Designing a nanobody against a bacterial cation transport regulator

The target is a small, largely helical bacterial protein annotated as a cation transport regulator.

Target sequence: MPYKTIKDLPEGVQHVLPHHAQEIYRAAYNNAHSQYFKKDTRRDPEDSLEEICHRVAWGAVKVVYRKNAQGKWVEK

The binder is a nanobody, numbered sequentially along its chain, as is the target.

Starting design: QVQLQESGGGLVQAGDSLRLSCAASGRTSNILLMGWFRQAPGKEREFVAASMSTTFYGDSVKGRFTISRNNAKNTVYLQMNSLKPEDTAVYYCVALAFIFYRDSGGFRLETYWGQGTQVTVSS

Modelled complex:
Amino acid sequence: MPYKTIKDLPEGVQHVLPHHAQEIYRAAYNNAHSQYFKKDTRRDPEDSLEEICHRVAWGAVKVVYRKNAQGKWVEK
Amino acid sequence: QVQLQESGGGLVQAGDSLRLSCAASGRTSNILLMGWFRQAPGKEREFVAASMSTTFYGDSVKGRFTISRNNAKNTVYLQMNSLKPEDTAVYYCVALAFIFYRDSGGFRLETYWGQGTQVTVSS
């Protein structure tokens, strides 16, 4: 479990996302990490487990949240 | 690759309860998140609730609505209590899933939507 609490999240994520969005990020990151732990099929050298997990986490956040005109993340 | 089918909508009176269901079929093993949005006439689609490893609620429904999930049936439920006329909307099921491409070794995230079920709350 790479992020045990939201305080373990990257500093940039903690600064820009509201608390509930950080919980979504953490849950989605950890889920992707668990599912992708054994990655025998990755071919692109730019892909890494961490990059995949971050993409999944942001994707989940963006289902629920959006960035408004003031640059703040708000519930959809 | 994922199909979502909502059910349980209808016409009720203010104060009533209603339970919505959404069954997922297809490649359901890759579903990360299931949840609900709603859209009232003339308004943008609004977040209602989501289920992952835990549950998340929109502010307008917190305390009145409960999302639950039966993973064995790939089904998510929305229990709606103390309904108000302002809850009148089309309710859409949503799922976020991984899509793997075996030949390229890549993946992408896809969002799937149901066709919606109407909930009407009369005063």

The site spans two helical stretches of the target, roughly H20 to Y36 and I52 to V64, plus the intervening loop and the C-terminal E75 and K76. The starting nanobody meets it with all three CDRs and with framework residues F37 and F47. All structures and binding effects described here are computed, not measured in a laboratory. Substitutions always refer to the binder, and each mutant is built on the baseline, the best design so far.

1. In this binder, T54E/F98L/G106R is predicted to boost binding, and it becomes the baseline. In CDR2, E54 forms a salt bridge with target R26 where threonine had no steady partner. In CDR3, L98 keeps target V56 and trades A32 and Q35 for Y36. The salt bridge plausibly helps, although E54 also sits near the like charge of target E23, as R106 does near target R55.

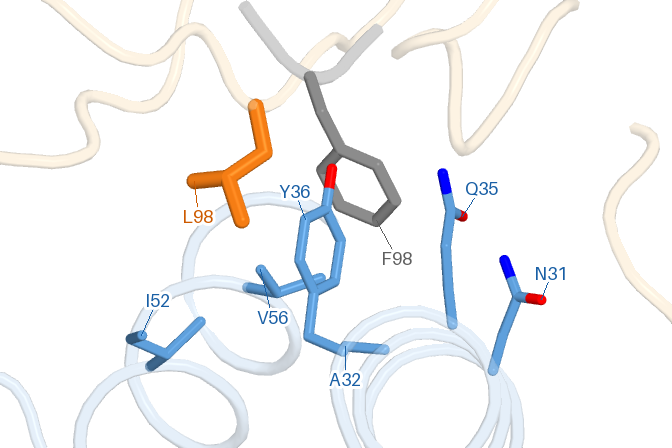
F98L beside target A32, Q35, Y36 and V56, with the old side chain gray, the new one orange and target residues blue. Here and below, any dashes link polar atoms that lie close in one sampled model; the text goes by what most predictions agree on, which may be fewer bonds.

2. Compared with the baseline, S29R/F56G/L98M/L109K shows a large predicted loss of affinity. No reliable complex emerges, so the cause can only be inferred. Glycine removes the CDR2 ring that covered target H20, E23, I24 and A27, while K109 puts a positive charge where leucine lay against target R55 and V56.

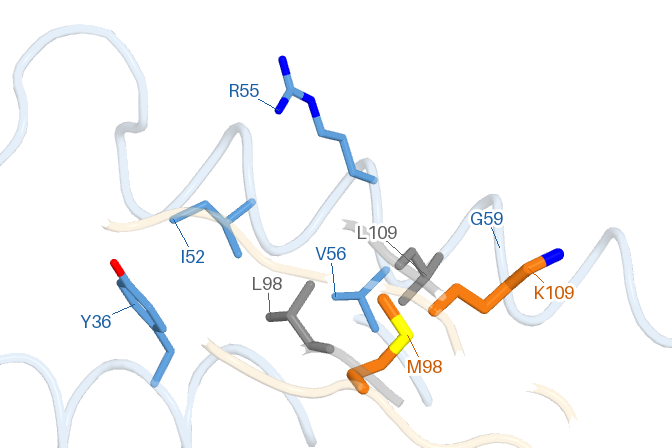
L98M and L109K near target Y36, R55 and V56.

3. The L96N/G105A/F107K mutant is expected to bind far worse, and the model cannot place it with confidence. In the baseline, L96 rests against target A60 and V63, and F107 against target Y36 and I52. Asparagine and lysine probably make poor partners for such nonpolar surfaces.

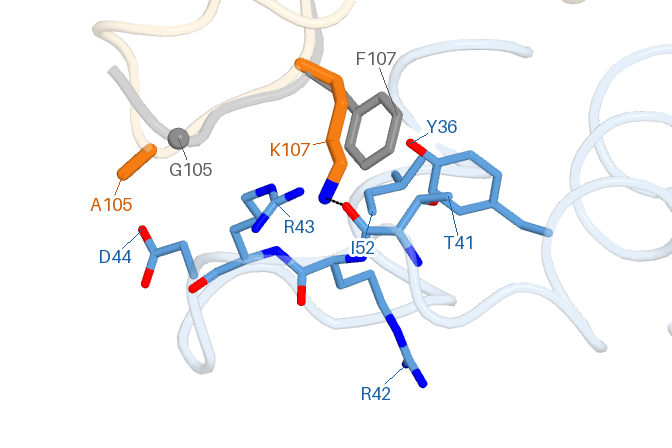
F107K and G105A near target Y36, D44 and I52.

4. Following N30E/L33M/G105N, the binder is predicted to bind more tightly, and these substitutions are carried forward. In CDR1, E30 turns a glancing contact with target Y36 into a hydrogen bond, and the longer M33 reaches target V63 as well as A60. N105, replacing a glycine that only brushed the target loop, hydrogen-bonds to the backbone at D44 and E46. Any of these could contribute.

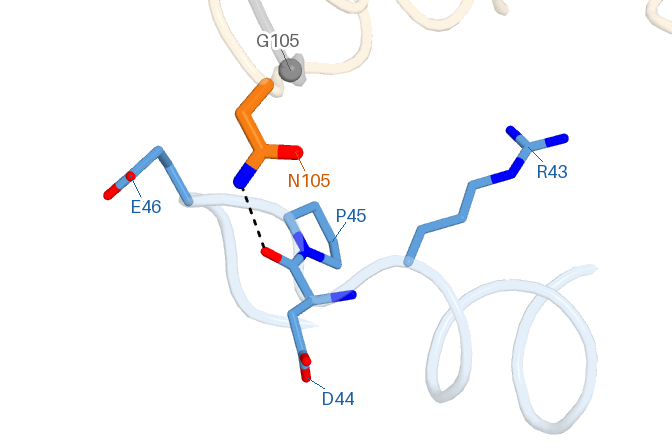
G105N beside target D44, P45 and E46.

5. S53T/F56I/L98V/S104T sharply reduces predicted binding. Of the target residues the F56 ring covered, isoleucine keeps I24 and loses E23 and A27, suggesting that a branched chain cannot replace a broad, flat face. V98 retains leucine's partners, but the binder's E30 loses its hydrogen bond to target Y36.

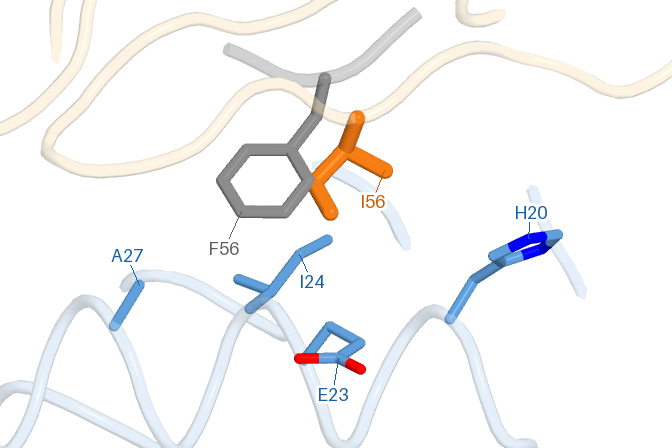
F56I against target E23, I24 and A27.

6. L32V/S53W/F100E/T111W brings a steep drop in computed affinity, with no dependable pose to inspect. Valine shortens a side chain that reached target V56, and glutamate replaces a ring lying against target R43. The tryptophans may also crowd positions that only grazed target A27 and V63.

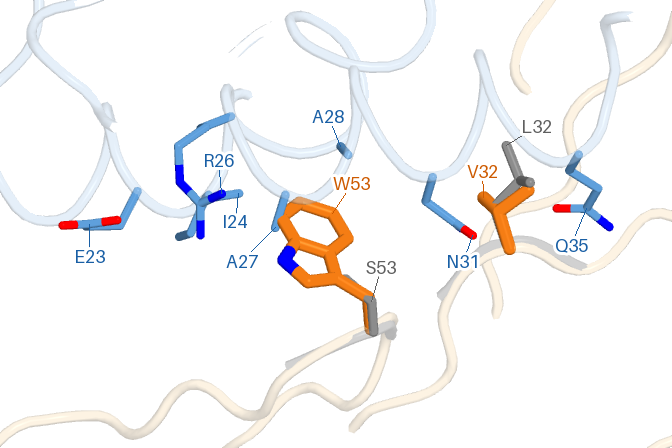
L32V and S53W, laid onto the baseline pose, near target A27, A28 and N31.

7. The L32Y/F56S/L98H/F100M mutant should, by prediction, bind much worse. Y32 actually adds contacts along target N31, A32 and Q35. However, S56 swaps the ring's broad coverage for a hydrogen bond to target H20, H98 loses target V56 and only skims Y36, and M100 leaves target R43. The lost packing seems to outweigh the gains.

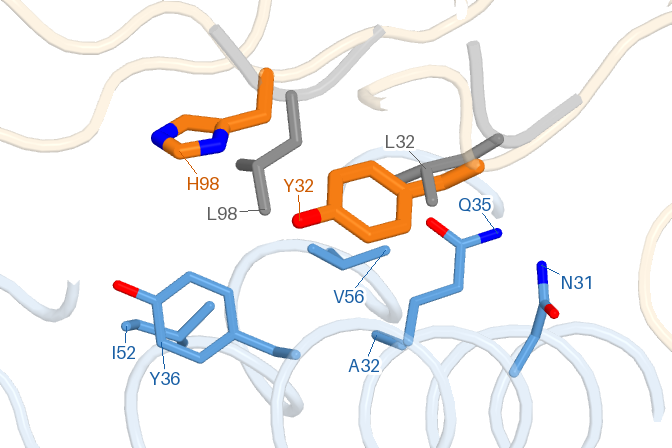
L32Y and L98H near target N31, Q35, Y36 and V56.

8. With M52I/S53T/D103G/F107L, the binder is expected to hold the target more tightly, and this becomes the baseline. Binder I52 keeps target A27 and A28 and adds N31, which T53 also meets. L107 exchanges target Y36 and P45 for D44, retaining target I52 and a backbone hydrogen bond to R55, while position 103 stays out of contact. Binder I31 gains a backbone hydrogen bond to target Q35, so a closer fit along that helix may explain the gain.

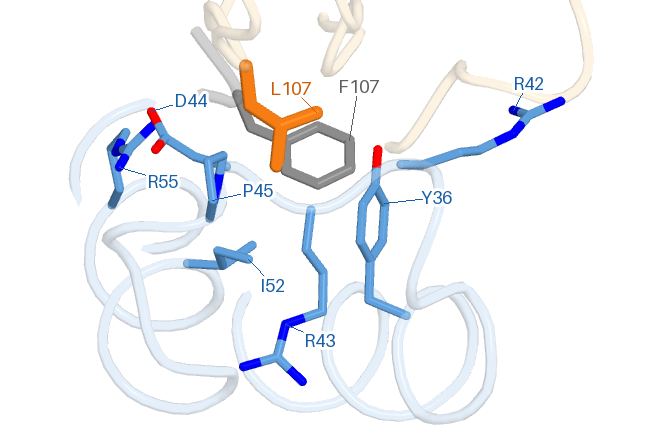
F107L among target Y36, D44, I52 and R55.

9. S29Y/E30K/I52R is predicted to weaken binding severely, and yields no trustworthy complex. Positions 29 and 30 had only light contacts, whereas binder I52 sat against target A27, A28 and N31. That patch offers little to accommodate a long, charged arginine, making it the likeliest culprit.

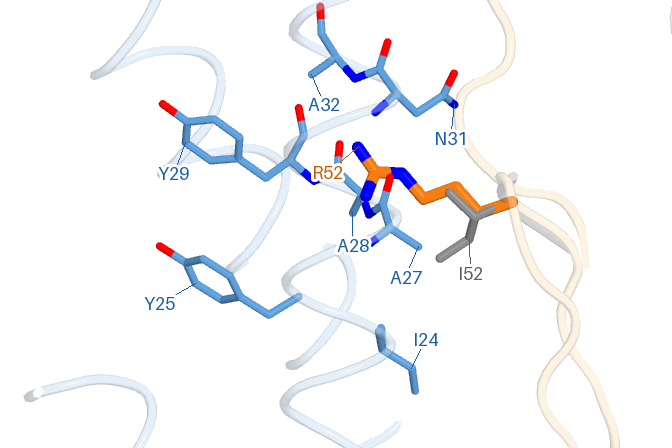
I52R, laid onto the baseline pose, near target A27, A28 and N31.

10. Relative to the baseline, F56Y/Y57T/L98I/T111I loses predicted affinity. Y56 hydrogen-bonds to the backbone of target E23 but gives up H20 and A27, and I98 moves from target Y36 to A32 and V56. The whole pose shifts and CDR1 loses its backbone hydrogen bonds to target N31 and Q35, so blame is hard to assign.

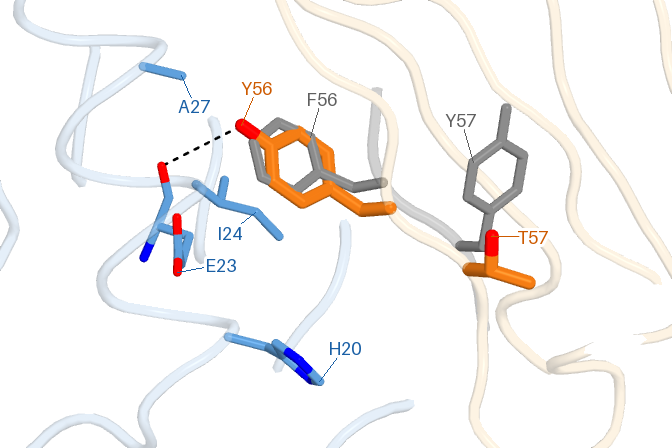
F56Y and Y57T near target H20, E23, I24 and A27.

11. The I31L/I52L/L98N mutant binds worse in the model. Binder L52 keeps target A28 but loses A27 and N31, suggesting that shape matters here as well as hydrophobicity. N98 replaces packing against target Y36 with a hydrogen bond, and binder L31 and L32 loosen their hold on target N31, A32 and Q35.

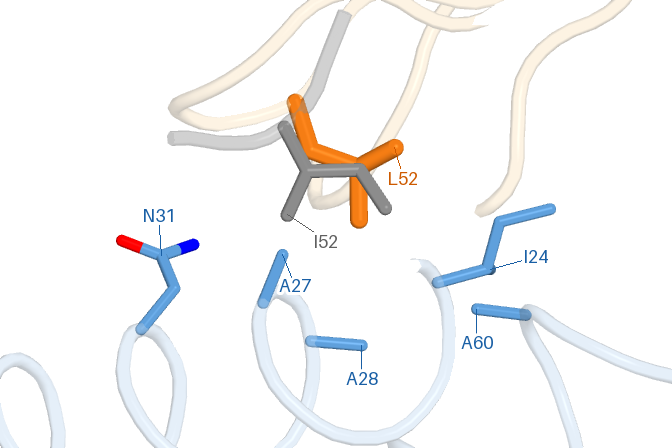
I52L beside target A27, A28 and N31.

12. Following F56H/L98V/L109Y, predicted binding is far weaker. The smaller, more polar H56 no longer reaches target A27, and Y109 keeps target G59 but loses V56, which V98 picks up. CDR1 again sheds its backbone hydrogen bonds. These modest changes do not fully explain so large a drop.

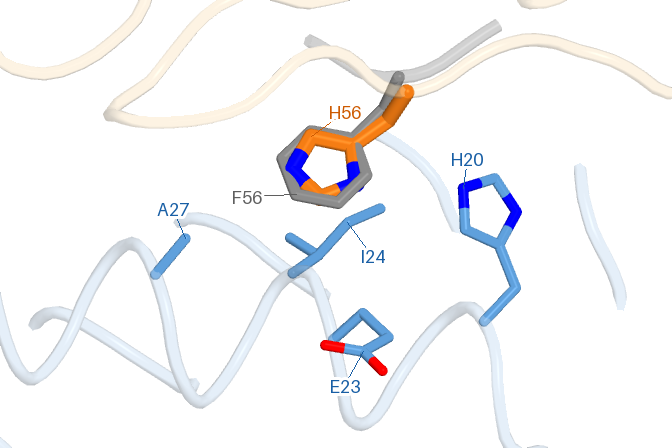
F56H against target H20, E23, I24 and A27.

13. L32Y/T53H/L96R greatly reduces computed binding. R96 leaves target A60 for G59 and V63, bringing a charge onto a nonpolar face, which is probably costly. H53 loses threonine's contact with target N31, and Y32 keeps target V56 but no longer fits against A32 and Q35.

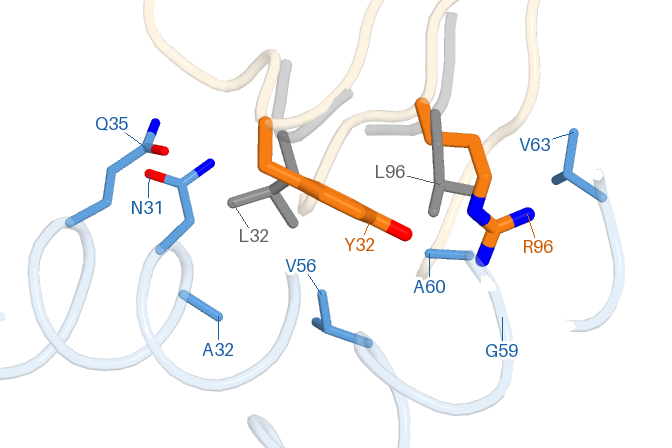
L32Y and L96R near target N31, V56, A60 and V63.

14. The binder carrying L32Y/T53F/D59G/T111V shows a loss of predicted affinity. Y32 preserves most of leucine's contacts, F53 still meets target N31, and positions 59 and 111 remain peripheral. A backbone hydrogen bond from binder I31 to target Q35 gives way to one from binder S29 to target K39. The contacts offer no clear explanation.

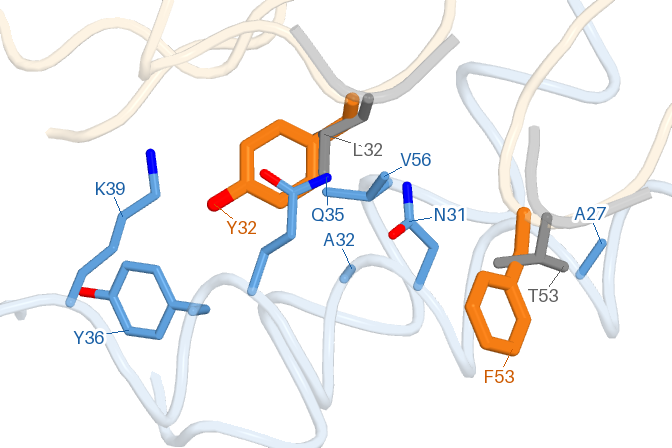
L32Y and T53F near target N31, A32, Q35 and V56.

15. The G58P/L98Y/F100N/L109F mutant is expected to bind worse. Y98 reaches target I52, R55 and V56, and F109 adds R55, while N100 lets go of target R43. Binder I31 and L107 lose their backbone hydrogen bonds, so the larger rings may win contacts by displacing other parts of the binder.

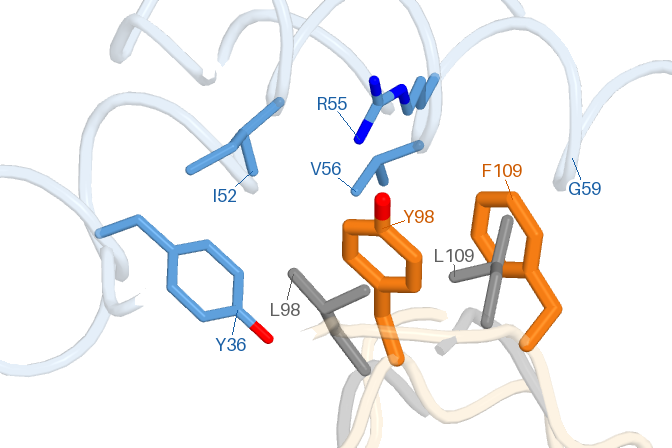
L98Y and L109F near target Y36, I52, R55 and V56.

16. After E30Q/I52V/T53W/L98Y, the binder is modelled as binding much less tightly. The shorter V52 loses target N31, though W53 still touches it, and Y98 leaves target Y36 and merely grazes N31 and Q35. CDR1 also loses its backbone hydrogen bonds, consistent with a poorer fit along this helix.

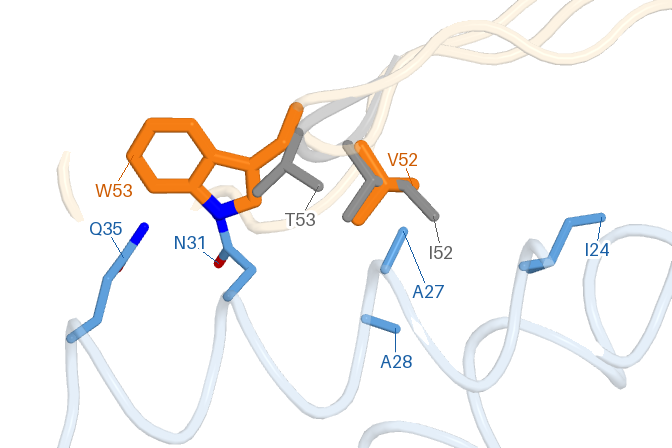
I52V and T53W beside target A27, A28 and N31.

17. L32N/F100D/N105S/L107G leaves predicted binding about the same, and the baseline stays. N32 hydrogen-bonds to target Q35 and Y36 while still touching V56. D100 and S105 have no steady partners, and G107 keeps only the backbone hydrogen bond to target R55. Binder Y101 now lies against target Y36 and I52, perhaps compensating for the missing leucine.

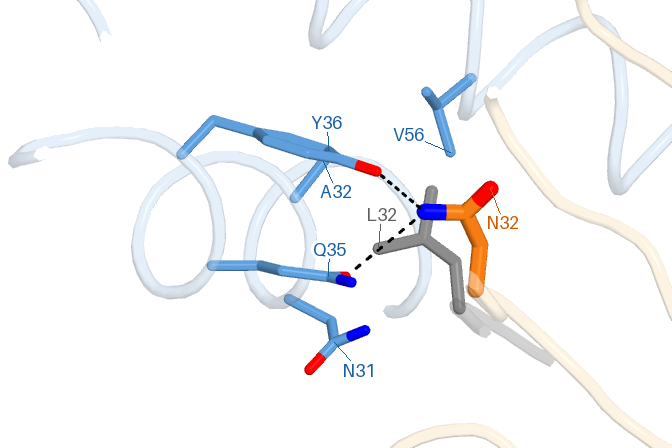
L32N beside target Q35, Y36 and V56.

18. I31P/V94L/F100Y shows essentially no change in computed affinity and is not carried forward. Y100 adds a hydrogen bond to the backbone of target R43, and L94 sits more firmly against target V63. Proline loses the backbone hydrogen bond to target Q35, so that bond appears dispensable, at least with these gains alongside.

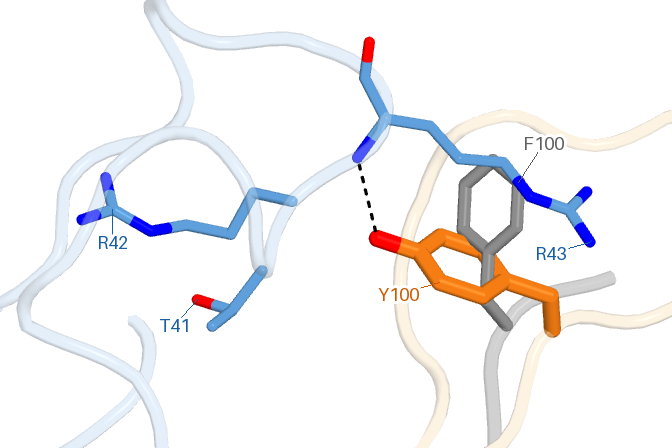
F100Y beside target R42 and R43.

19. The I31R/L107F/L109A mutant is predicted to bind worse. A109 is too short to cover target V56 and G59, a plausible cause. F107 lies against target E51, I52 and R55 but loses the backbone hydrogen bond to R55, and R31 only brushes target Q35.

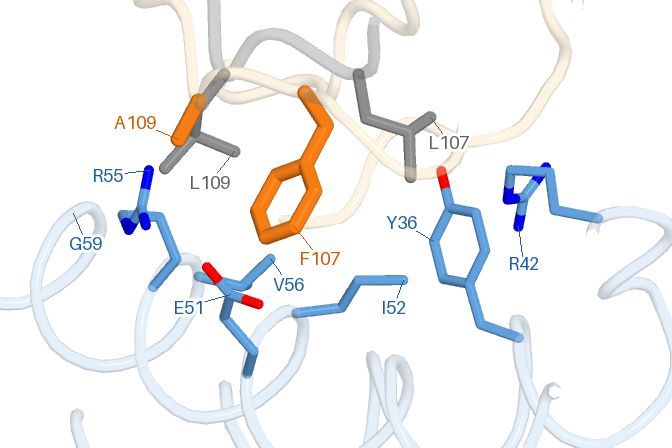
L107F and L109A near target I52, R55, V56 and G59.

The best design overall is mutant 8, which combines T54E/F98L/G106R, N30E/L33M/G105N and M52I/S53T/D103G/F107L. It is predicted to bind far better than the start, with a confidently modelled interface.

Final design: QVQLQESGGGLVQAGDSLRLSCAASGRTSEILMMGWFRQAPGKEREFVAASITETFYGDSVKGRFTISRNNAKNTVYLQMNSLKPEDTAVYYCVALALIFYRGSNRLRLETYWGQGTQVTVSS

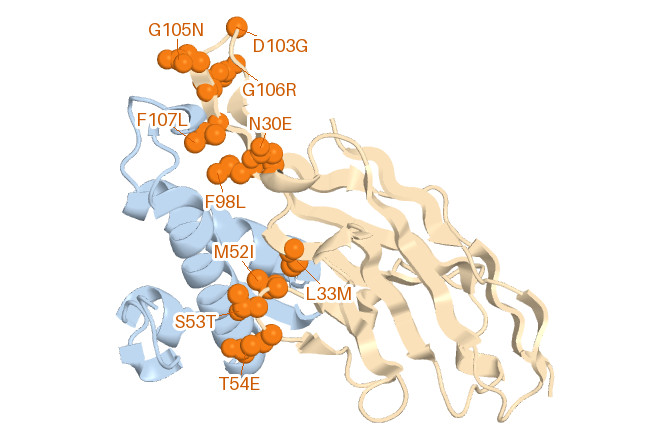
The final complex, with the target pale blue, the binder pale orange and side chains that differ from the start as orange spheres.

Because substitutions always came in groups, each positional preference is an inference. Along the target's H20 to Y36 helix, the predictions favor phenylalanine at binder position 56, compact branched residues at 52 and 53, glutamate at 54 opposite target R26, and leucine at 98 against target Y36. Position 32 suits leucine, though asparagine is tolerated in one combination.

Across target V56 to V64, they favor nonpolar side chains: binder M33, L96 and L109, supported by framework F37 and F47, which were never varied. Binder positions 100 and 105 look more permissive, as does 107, where even glycine can keep the backbone hydrogen bond to target R55.

The predictions argue against charged or polar residues at binder positions 52, 96 and 109, against bulky rings at 32 and 53, and against replacing F56 or L98. What they favor overall is close-fitting nonpolar coverage of both helices, with polar partners where the target offers a charge or a hydrogen bond.